# Designing a minibinder against a Streptomyces DUF5133 domain-containing protein

Target sequence: MITPHTQVLRVLLARYAEACARLLEHDTAASRGFLRDTAHTLCVVTGTCGIKDALATADRLLATVATEQSDAAVRPDGASRDQAGQTLAV

Starting binder: MGSKSVKSFIKSFYKFAKDPRIARKLLLEMADVIEEILEVMDDPDDEESEARLASLKAKMYEKIAKIIADIRDELLQQ

The two are predicted to dock like this:
């Protein structure tokens, strides 16, 4: 079992790549919304304010886990919270 | 004037995006273009936004194509 943050990051990055591909393939209101929602979720999960910082943070976390390959402690907390939309508490 | 093989290009992107090392590289290289796309999508009036978005999509397409070509060249050079 992999930690929830790592698996969430992998899913979100794959979903983000898919959103980019869909936008290039079919530019619709749905594909634009999908890209926006996925980018927003990445920012929330990484605790960042922009997609650049979100991607850099996700990349760093995934590189660390790939080195370790450990079953680190599981955190049951961690659905996205509504604070993500306004201010990210540090 | 780019390529008309958008379908083939998207298939390649999906395949490479499944590899986490390649996906991270692709997304990092495109991060600033994607940020601009997100800003344009937030514009309330979109006549100019449609033209700018088309330009930004072309930039994204070119960046992805260059990265995929570089990766293919490295694999062929094994």
């Amino acid at each position: 079992m992999i930690t929830p943050h790592t698996q969430v990051l992998r899913v979100l990055l794959a979903r983000y790549a898919e959103a980019c591909a869909r936008l290039l393939e079919h530019d619709t209101a749905a594909s634009r919304g999908f890209l926006r929602d996925t980018a927003h979720t990445l920012c929330v999960v990484t605790g960042t304010c922009g997609i650049k910082d979100a991607l850099a943070t996700a990349d760093r976390l995934l590189a660390t886990v790939a080195t370790e390959q450990s079953d680190a402690a599981v955190r049951p907390d961690g659905a996205s919270r509504d604070q993500a939309g306004q201010t990210l508490a540090v | 004037m780019g390529s008309k093989s958008v379908k083939s290009f998207i298939k390649s992107f999906y395949k490479f995006a499944k590899d986490p090392r390649i996906a991270r590289k692709l997304l990092l290289e495109m991060a600033d273009v994607i940020e601009e796309i997100l800003e344009v999508m937030d514009d309330p009036d979109d006549e100019e936004s449609e033209a700018r978005l088309a330009s930004l999509k072309a930039k994204m397409y070119e960046k992805i194509a260059k990265i995929i070509a570089d990766i293919r060249d490295e694999l062929l050079q094994q």

Every structure and binding outcome here was predicted by computation, and none was measured.

## Helix 2 and its flanking helices

The first trial combined R24W and M60W. Binder R24, on helix 2, formed a salt bridge with target D59 and touched L62, while M60, on helix 3, lay against target C20 and L24. The pair impaired predicted binding, so the starting design remained the baseline. The complex could not be modelled reliably, leaving no contacts to interpret, though either bulky ring may have been hard to accommodate.

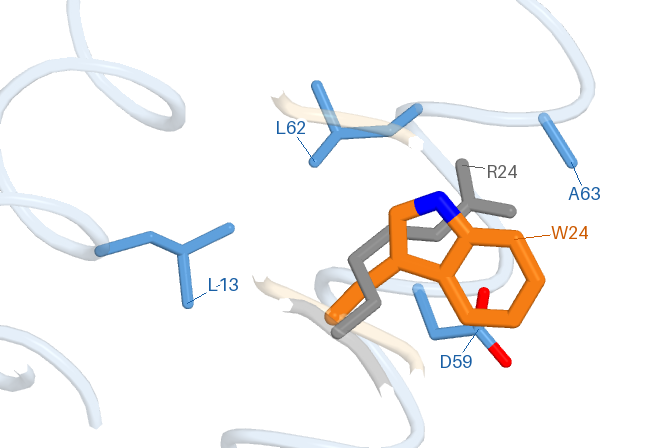
R24W near target L13, D59, L62 and A63, with the old side chain gray, the new one orange and target residues blue, as in all close-ups. Dashes in these pictures mark polar contacts in a single prediction; the text goes by what most predictions agree on, which may be fewer bonds.

Next came E35L and D42S, on helix 2. Binder E35 touched target I51 and paired with K52, and D42 paired with target R36. Relative to the baseline, the predicted interaction was weaker. Again the binder's placement was uncertain, and removing both acids together may have cost too much charge complementarity.

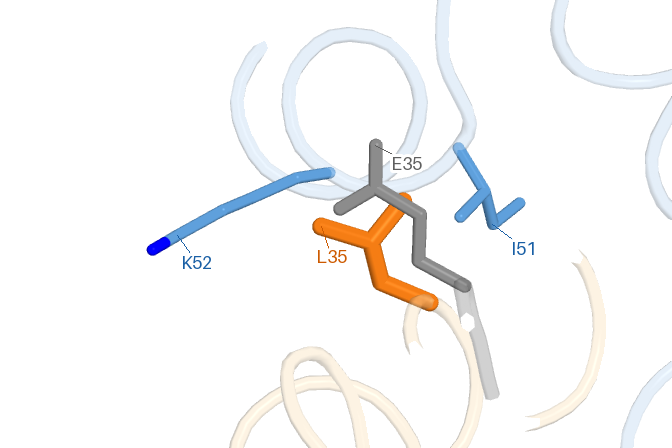
E35L with target I51 and K52.

I10T changed a helix 1 residue resting on target A21, L24 and E25, while R24P removed the arginine paired with target D59. I'd call the combination neutral for predicted binding. The threonine lost target L24 but hydrogen-bonded to E25, and the proline touched target L13, D59 and L62. The salt bridge seemed dispensable here, perhaps because position 24 lies near the start of its helix, where proline fits more easily.

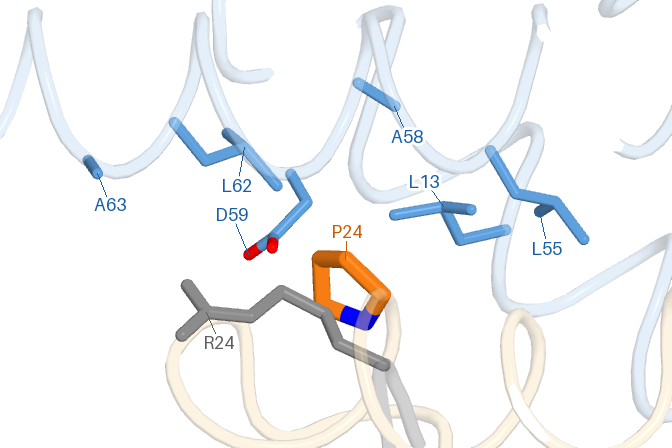
R24P among target L13, L55, A58, D59, L62 and A63.

L28W and L53Y enlarged binder leucines that touched target L55, A56 and D59, and target R32, respectively. This form was predicted to grip about as tightly as the baseline. The tryptophan exchanged target D59 for K52, and the tyrosine hydrogen-bonded to target D27 and R32. Binder L38 and K57 lost some contacts, possibly offsetting those gains.

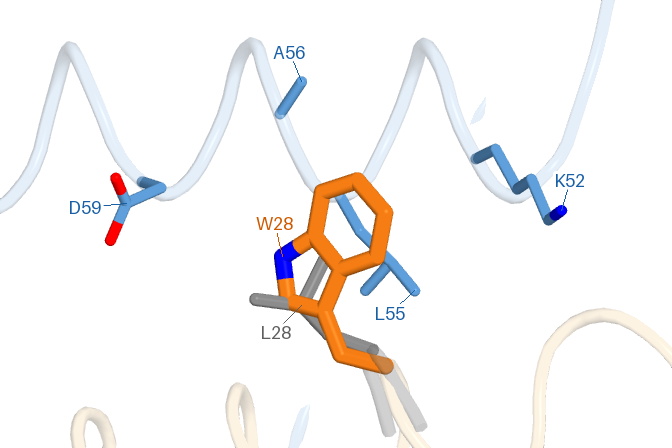
L28W with target K52, L55, A56 and D59.

R24K came with K57I, which replaced a helix 3 lysine lying against target L23 and salt-bridged to D27. Together they didn't appreciably move predicted binding. The new K24 kept the bridge to target D59, and I57 still touched target L23 and D27. Extra nonpolar contacts from binder M30, I34 and M60 may have compensated for the lost charge pair.

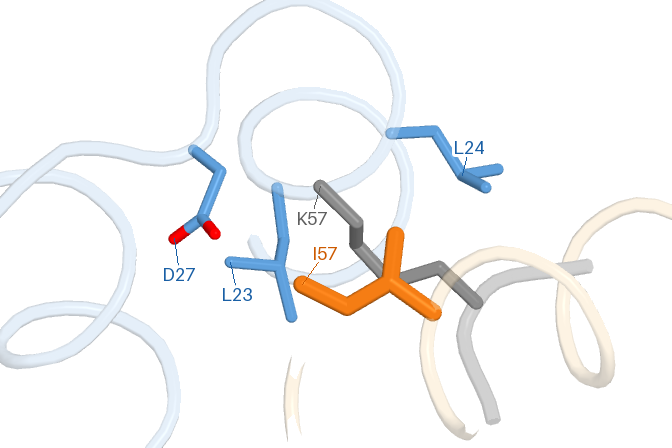
K57I with target L23, L24 and D27.

K57L revisited that lysine alongside D32P, at a helix 2 aspartate that only grazed target K52. The modelled interaction was weaker than the baseline's. The leucine touched target L23, L24 and D27 without a salt bridge, and the proline made no lasting contact. A mid-helix proline was a plausible culprit, but the trial could not separate the swaps.

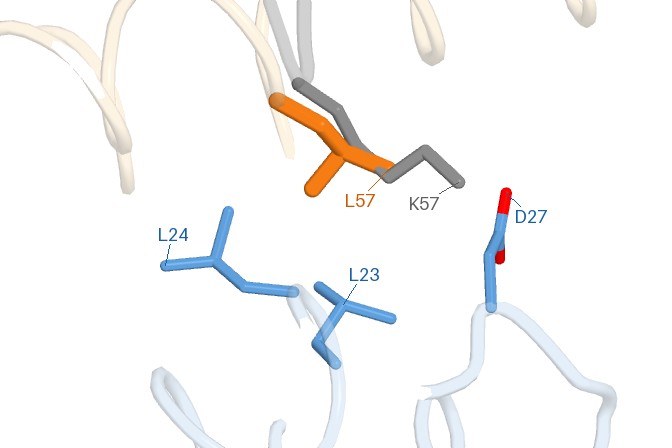
K57L with target L23, L24 and D27.

## Helix 1 and the neighboring surface

Y14R replaced a helix 1 tyrosine lying against target E18, and A23R lengthened a helix 2 residue with no consistent target contact. I'd call the pair a winner for predicted binding, and it became the baseline. Binder R14 formed salt bridges with target E18 and E25 and touched A21, while R23 lay across target L13, A14 and A17. Arginine offers both a charged tip and a long aliphatic stem, so each swap had a plausible contribution, though neither was tested alone.

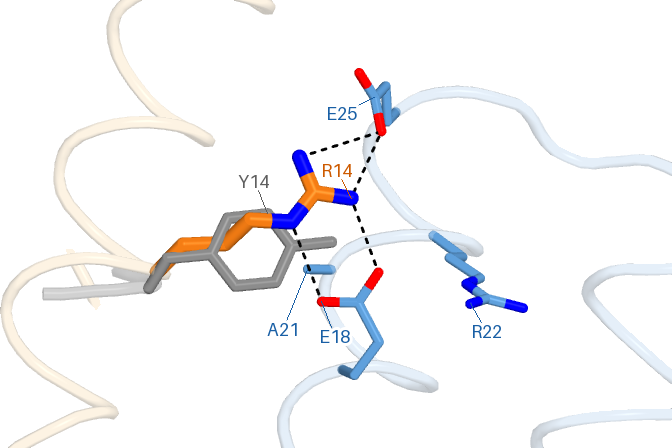
Y14R with target E18, A21, R22 and E25.

V6G removed a helix 1 side chain that brushed target L24 and E25, and D45Q changed a loop residue with no regular partner. The resulting binder was predicted to hold on about as tightly. The glycine lost those light contacts and the glutamine only skimmed target R32, suggesting that both positions were peripheral.

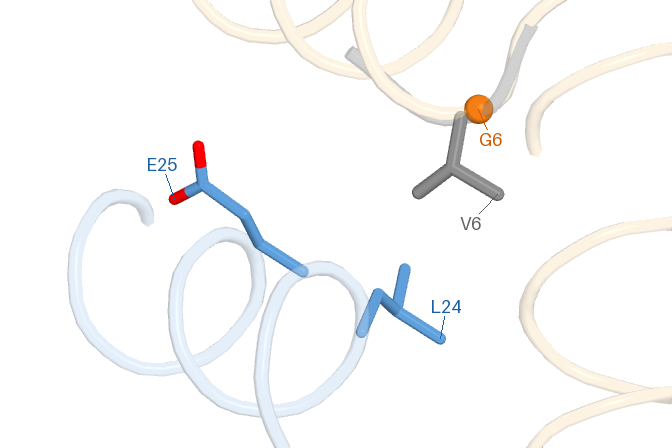
V6G with target L24 and E25.

## Hydrophobic contacts and the charges around them

F13H altered a helix 1 ring lying over target A17, C20 and A21. Its companion, L38M, altered a helix 2 leucine nestled among target L35, R36, A39 and I51. These swaps impaired predicted binding. The histidine hydrogen-bonded to the backbone of target A17 but lost C20, and the methionine no longer reached I51. Poorer nonpolar fit at either site could have been responsible.

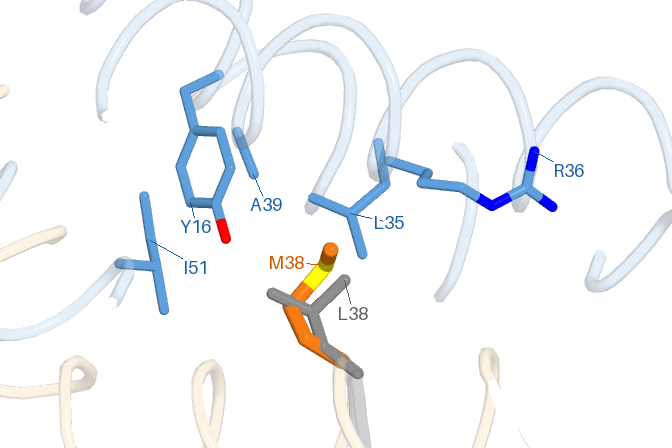
L38M among target Y16, L35, R36, A39 and I51.

F13L changed the same ring, this time with E35Q, whose glutamate touched target I51 but no longer bridged to K52 in this baseline. The predicted interaction was neither stronger nor weaker. The leucine kept only target A21, and the glutamine stayed against I51. Neither the ring nor the charge appeared essential, and losing C20 alone seemed unlikely to explain the preceding result.

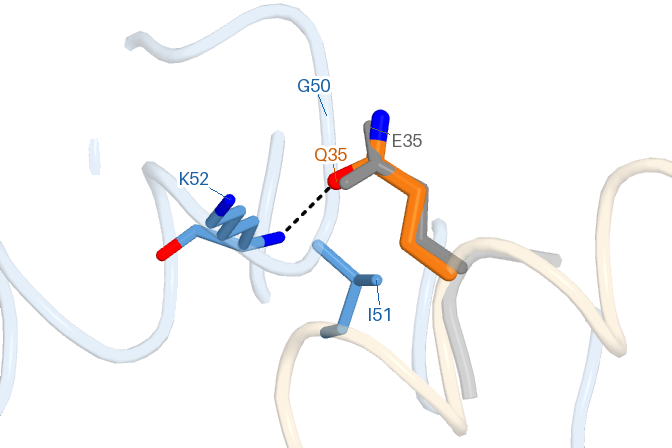
E35Q with target G50, I51 and K52.

R24K returned with E50Q. Binder R24 now touched target L13 as well as D59 and L62, and E50, on helix 3, paired with target R32. I'd call this trial neutral for modelled binding. The lysine retained only the D59 interaction, and the glutamine disengaged, so the bridge to R32 apparently mattered little.

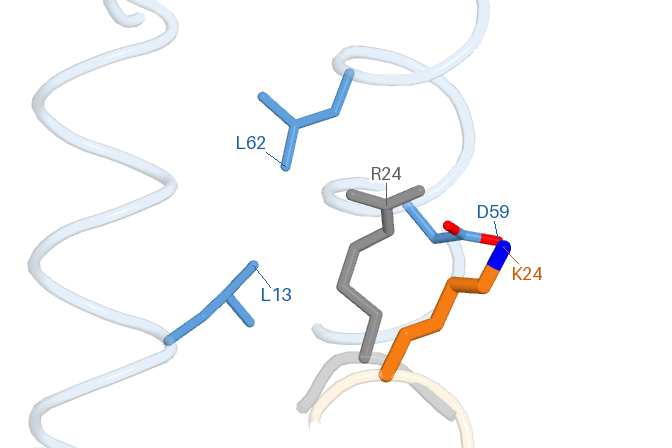
R24K with target L13, D59 and L62.

L27F enlarged a helix 2 leucine seated among target L13, Y16, A17 and L55, while E35T shortened the residue beside target I51. This version had much the same predicted grip. The phenylalanine kept the leucine's partners, and the threonine only brushed target I51 and K52. Binder R23 and L28 lost contacts, suggesting that the ring fitted at its neighbors' expense.

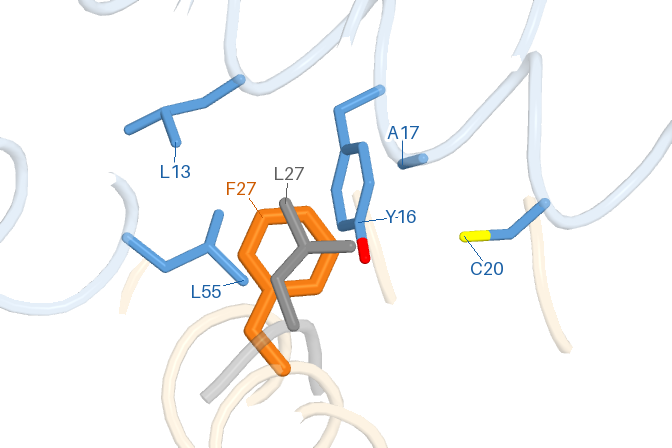
L27F among target L13, Y16, A17, C20 and L55.

D32P and D42A removed binder aspartates that, in this baseline, formed salt bridges with target K52 and R36, respectively. The swaps left predicted binding essentially unchanged. The proline still touched K52, while the alanine had no stable partner. Neither bridge looked necessary. This also shifted suspicion for the earlier D32P/K57L loss toward K57L, although the baselines differed.

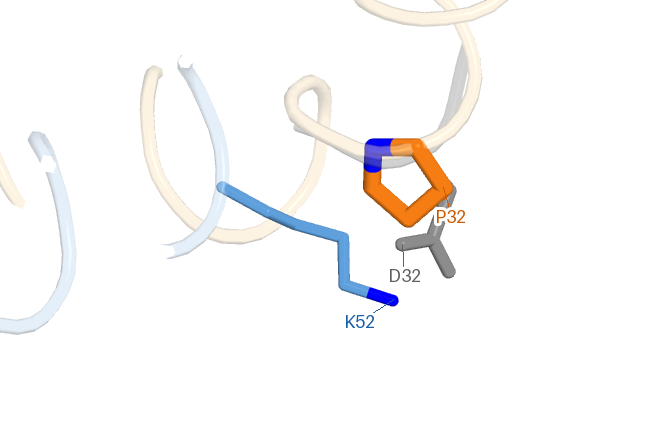
D32P beside target K52.

F13N and L38I revisited the binder's ring over target A17, C20 and A21 and its leucine among target L35, R36, A39 and I51. Against the baseline, the computed interaction was weaker. The asparagine made no persistent contact, and the isoleucine retained only I51. Both losing trials at these sites had combined a polar residue at 13 with a replacement for L38, so the blame stayed shared.

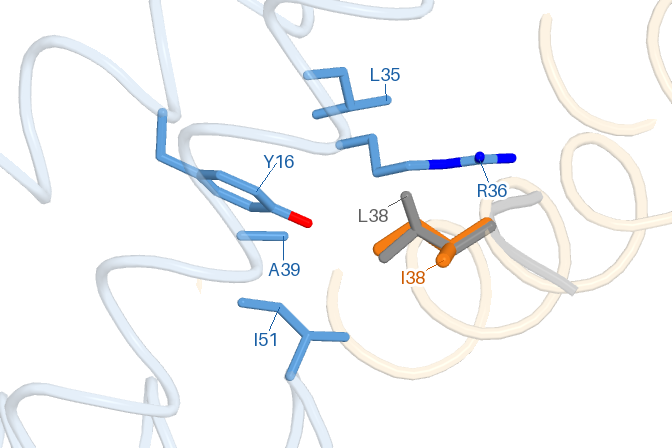
L38I among target Y16, L35, R36, A39 and I51.

## Along helix 2 and at the binder's edges

M1S changed the binder's first residue, which had no regular target contact, and I34S shrank a helix 2 isoleucine lying against target Y16 and C20. I'd call the pair a winner for predicted binding, by a large margin, and both swaps were carried forward. S1 remained uninvolved, whereas S34 stayed against target Y16 and hydrogen-bonded to it. A small hydroxyl side chain probably suited the tyrosine better than a branched hydrocarbon. That made I34S the likelier cause, though no trial isolated it.

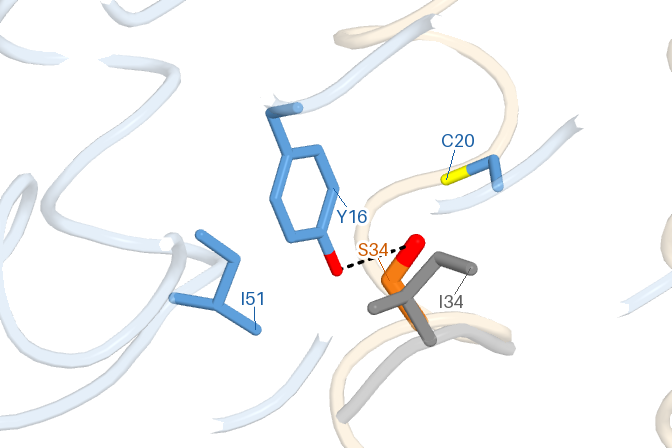
I34S with target Y16, C20 and I51.

V6I enlarged the binder valine at the fringe of target L24 and E25, and E35D shortened the glutamate now touching target I51 and K52. This form was modelled to grip about as tightly as the new baseline. The isoleucine only grazed L24 and the aspartate kept both partners, suggesting some freedom of size at each position.

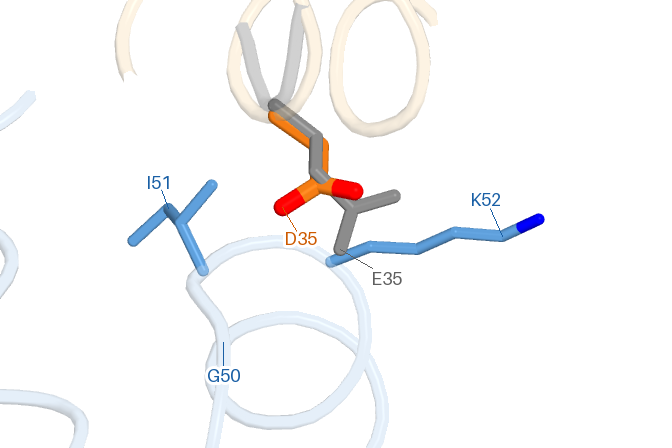
E35D with target G50, I51 and K52.

M41A trimmed a helix 2 methionine spanning target R32, L35 and R36, while Y61F removed the hydroxyl from a helix 3 residue just reaching target L24. Together they impaired predicted binding. The phenylalanine settled against L24, but the alanine kept only R32, and binder L38 and K57 each lost contact area. Reduced bulk at 41 was a plausible, unproven cause.

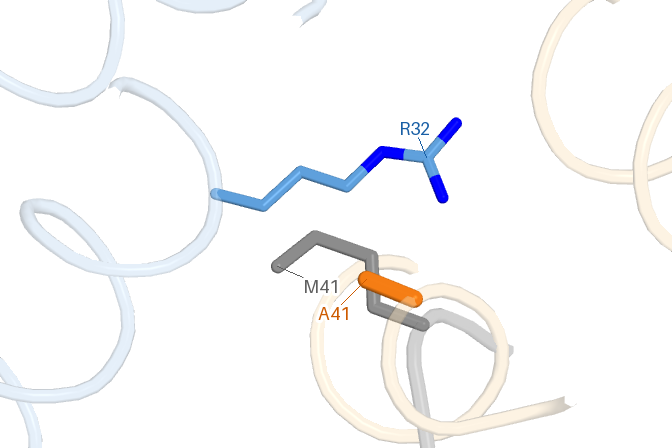
M41A near target R32, with the old binder laid onto the new pose.

M41I changed that same methionine, alongside P20E at a helix 2 position with no consistent target partner. The predicted interaction was about as strong as the baseline's. The glutamate formed a salt bridge with target R10, while the isoleucine, like the alanine, kept only R32. Either its greater bulk sufficed or the new bridge masked a loss.

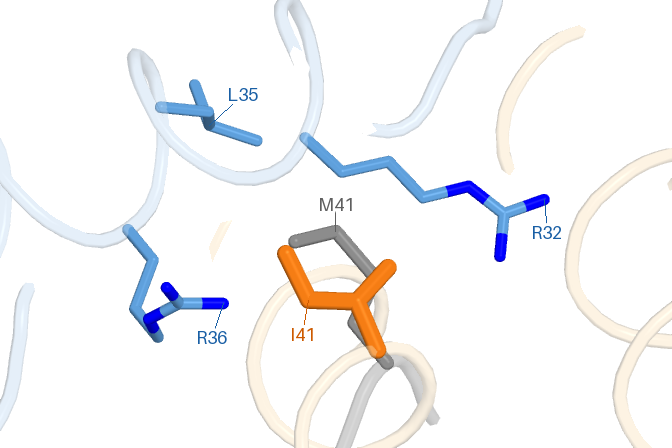
M41I with target R32, L35 and R36.

## The complex as a whole

The best design carried M1S, Y14R, A23R and I34S. Its interface was confidently modelled, and its predicted binding was far better than the starting design's.

Final binder: SGSKSVKSFIKSFRKFAKDPRIRRKLLLEMADVSEEILEVMDDPDDEESEARLASLKAKMYEKIAKIIADIRDELLQQ

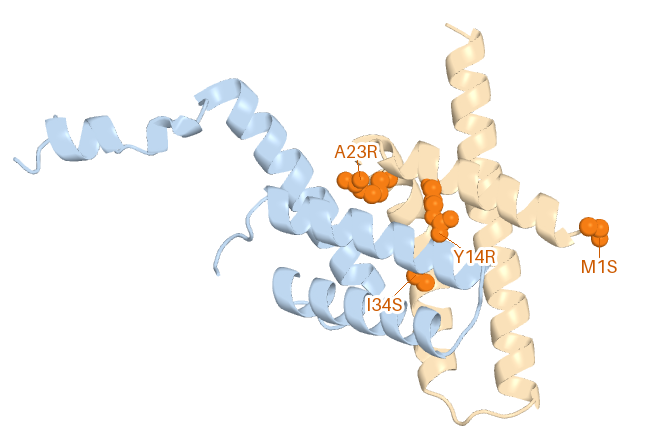
The whole final complex, with the target pale blue, the binder pale orange and side chains that differ from the start as orange spheres.

## What the target wants

The predictions favored an interface built on binder helix 2, flanked by helices 1 and 3. The preferred side chains were arginine at 14 facing target E18 and E25, arginine at 23 across target L13, A14 and A17, and serine at 34 hydrogen-bonding to target Y16. All of these came from paired swaps, so their individual shares remained uncertain.

Around them, the models favored hydrophobic residues: phenylalanine or leucine at binder positions 13 and 27, leucine at 38 between target L35 and I51, and methionine or possibly isoleucine at 41. Salt bridges from binder positions 24, 32, 42 and 50 could be lost in some combinations without a clear predicted cost, and position 35 accepted several polar residues.

The predictions argued against polar residues at 13 combined with replacing L38, and against the pairs R24W/M60W, E35L/D42S, D32P/K57L and M41A/Y61F.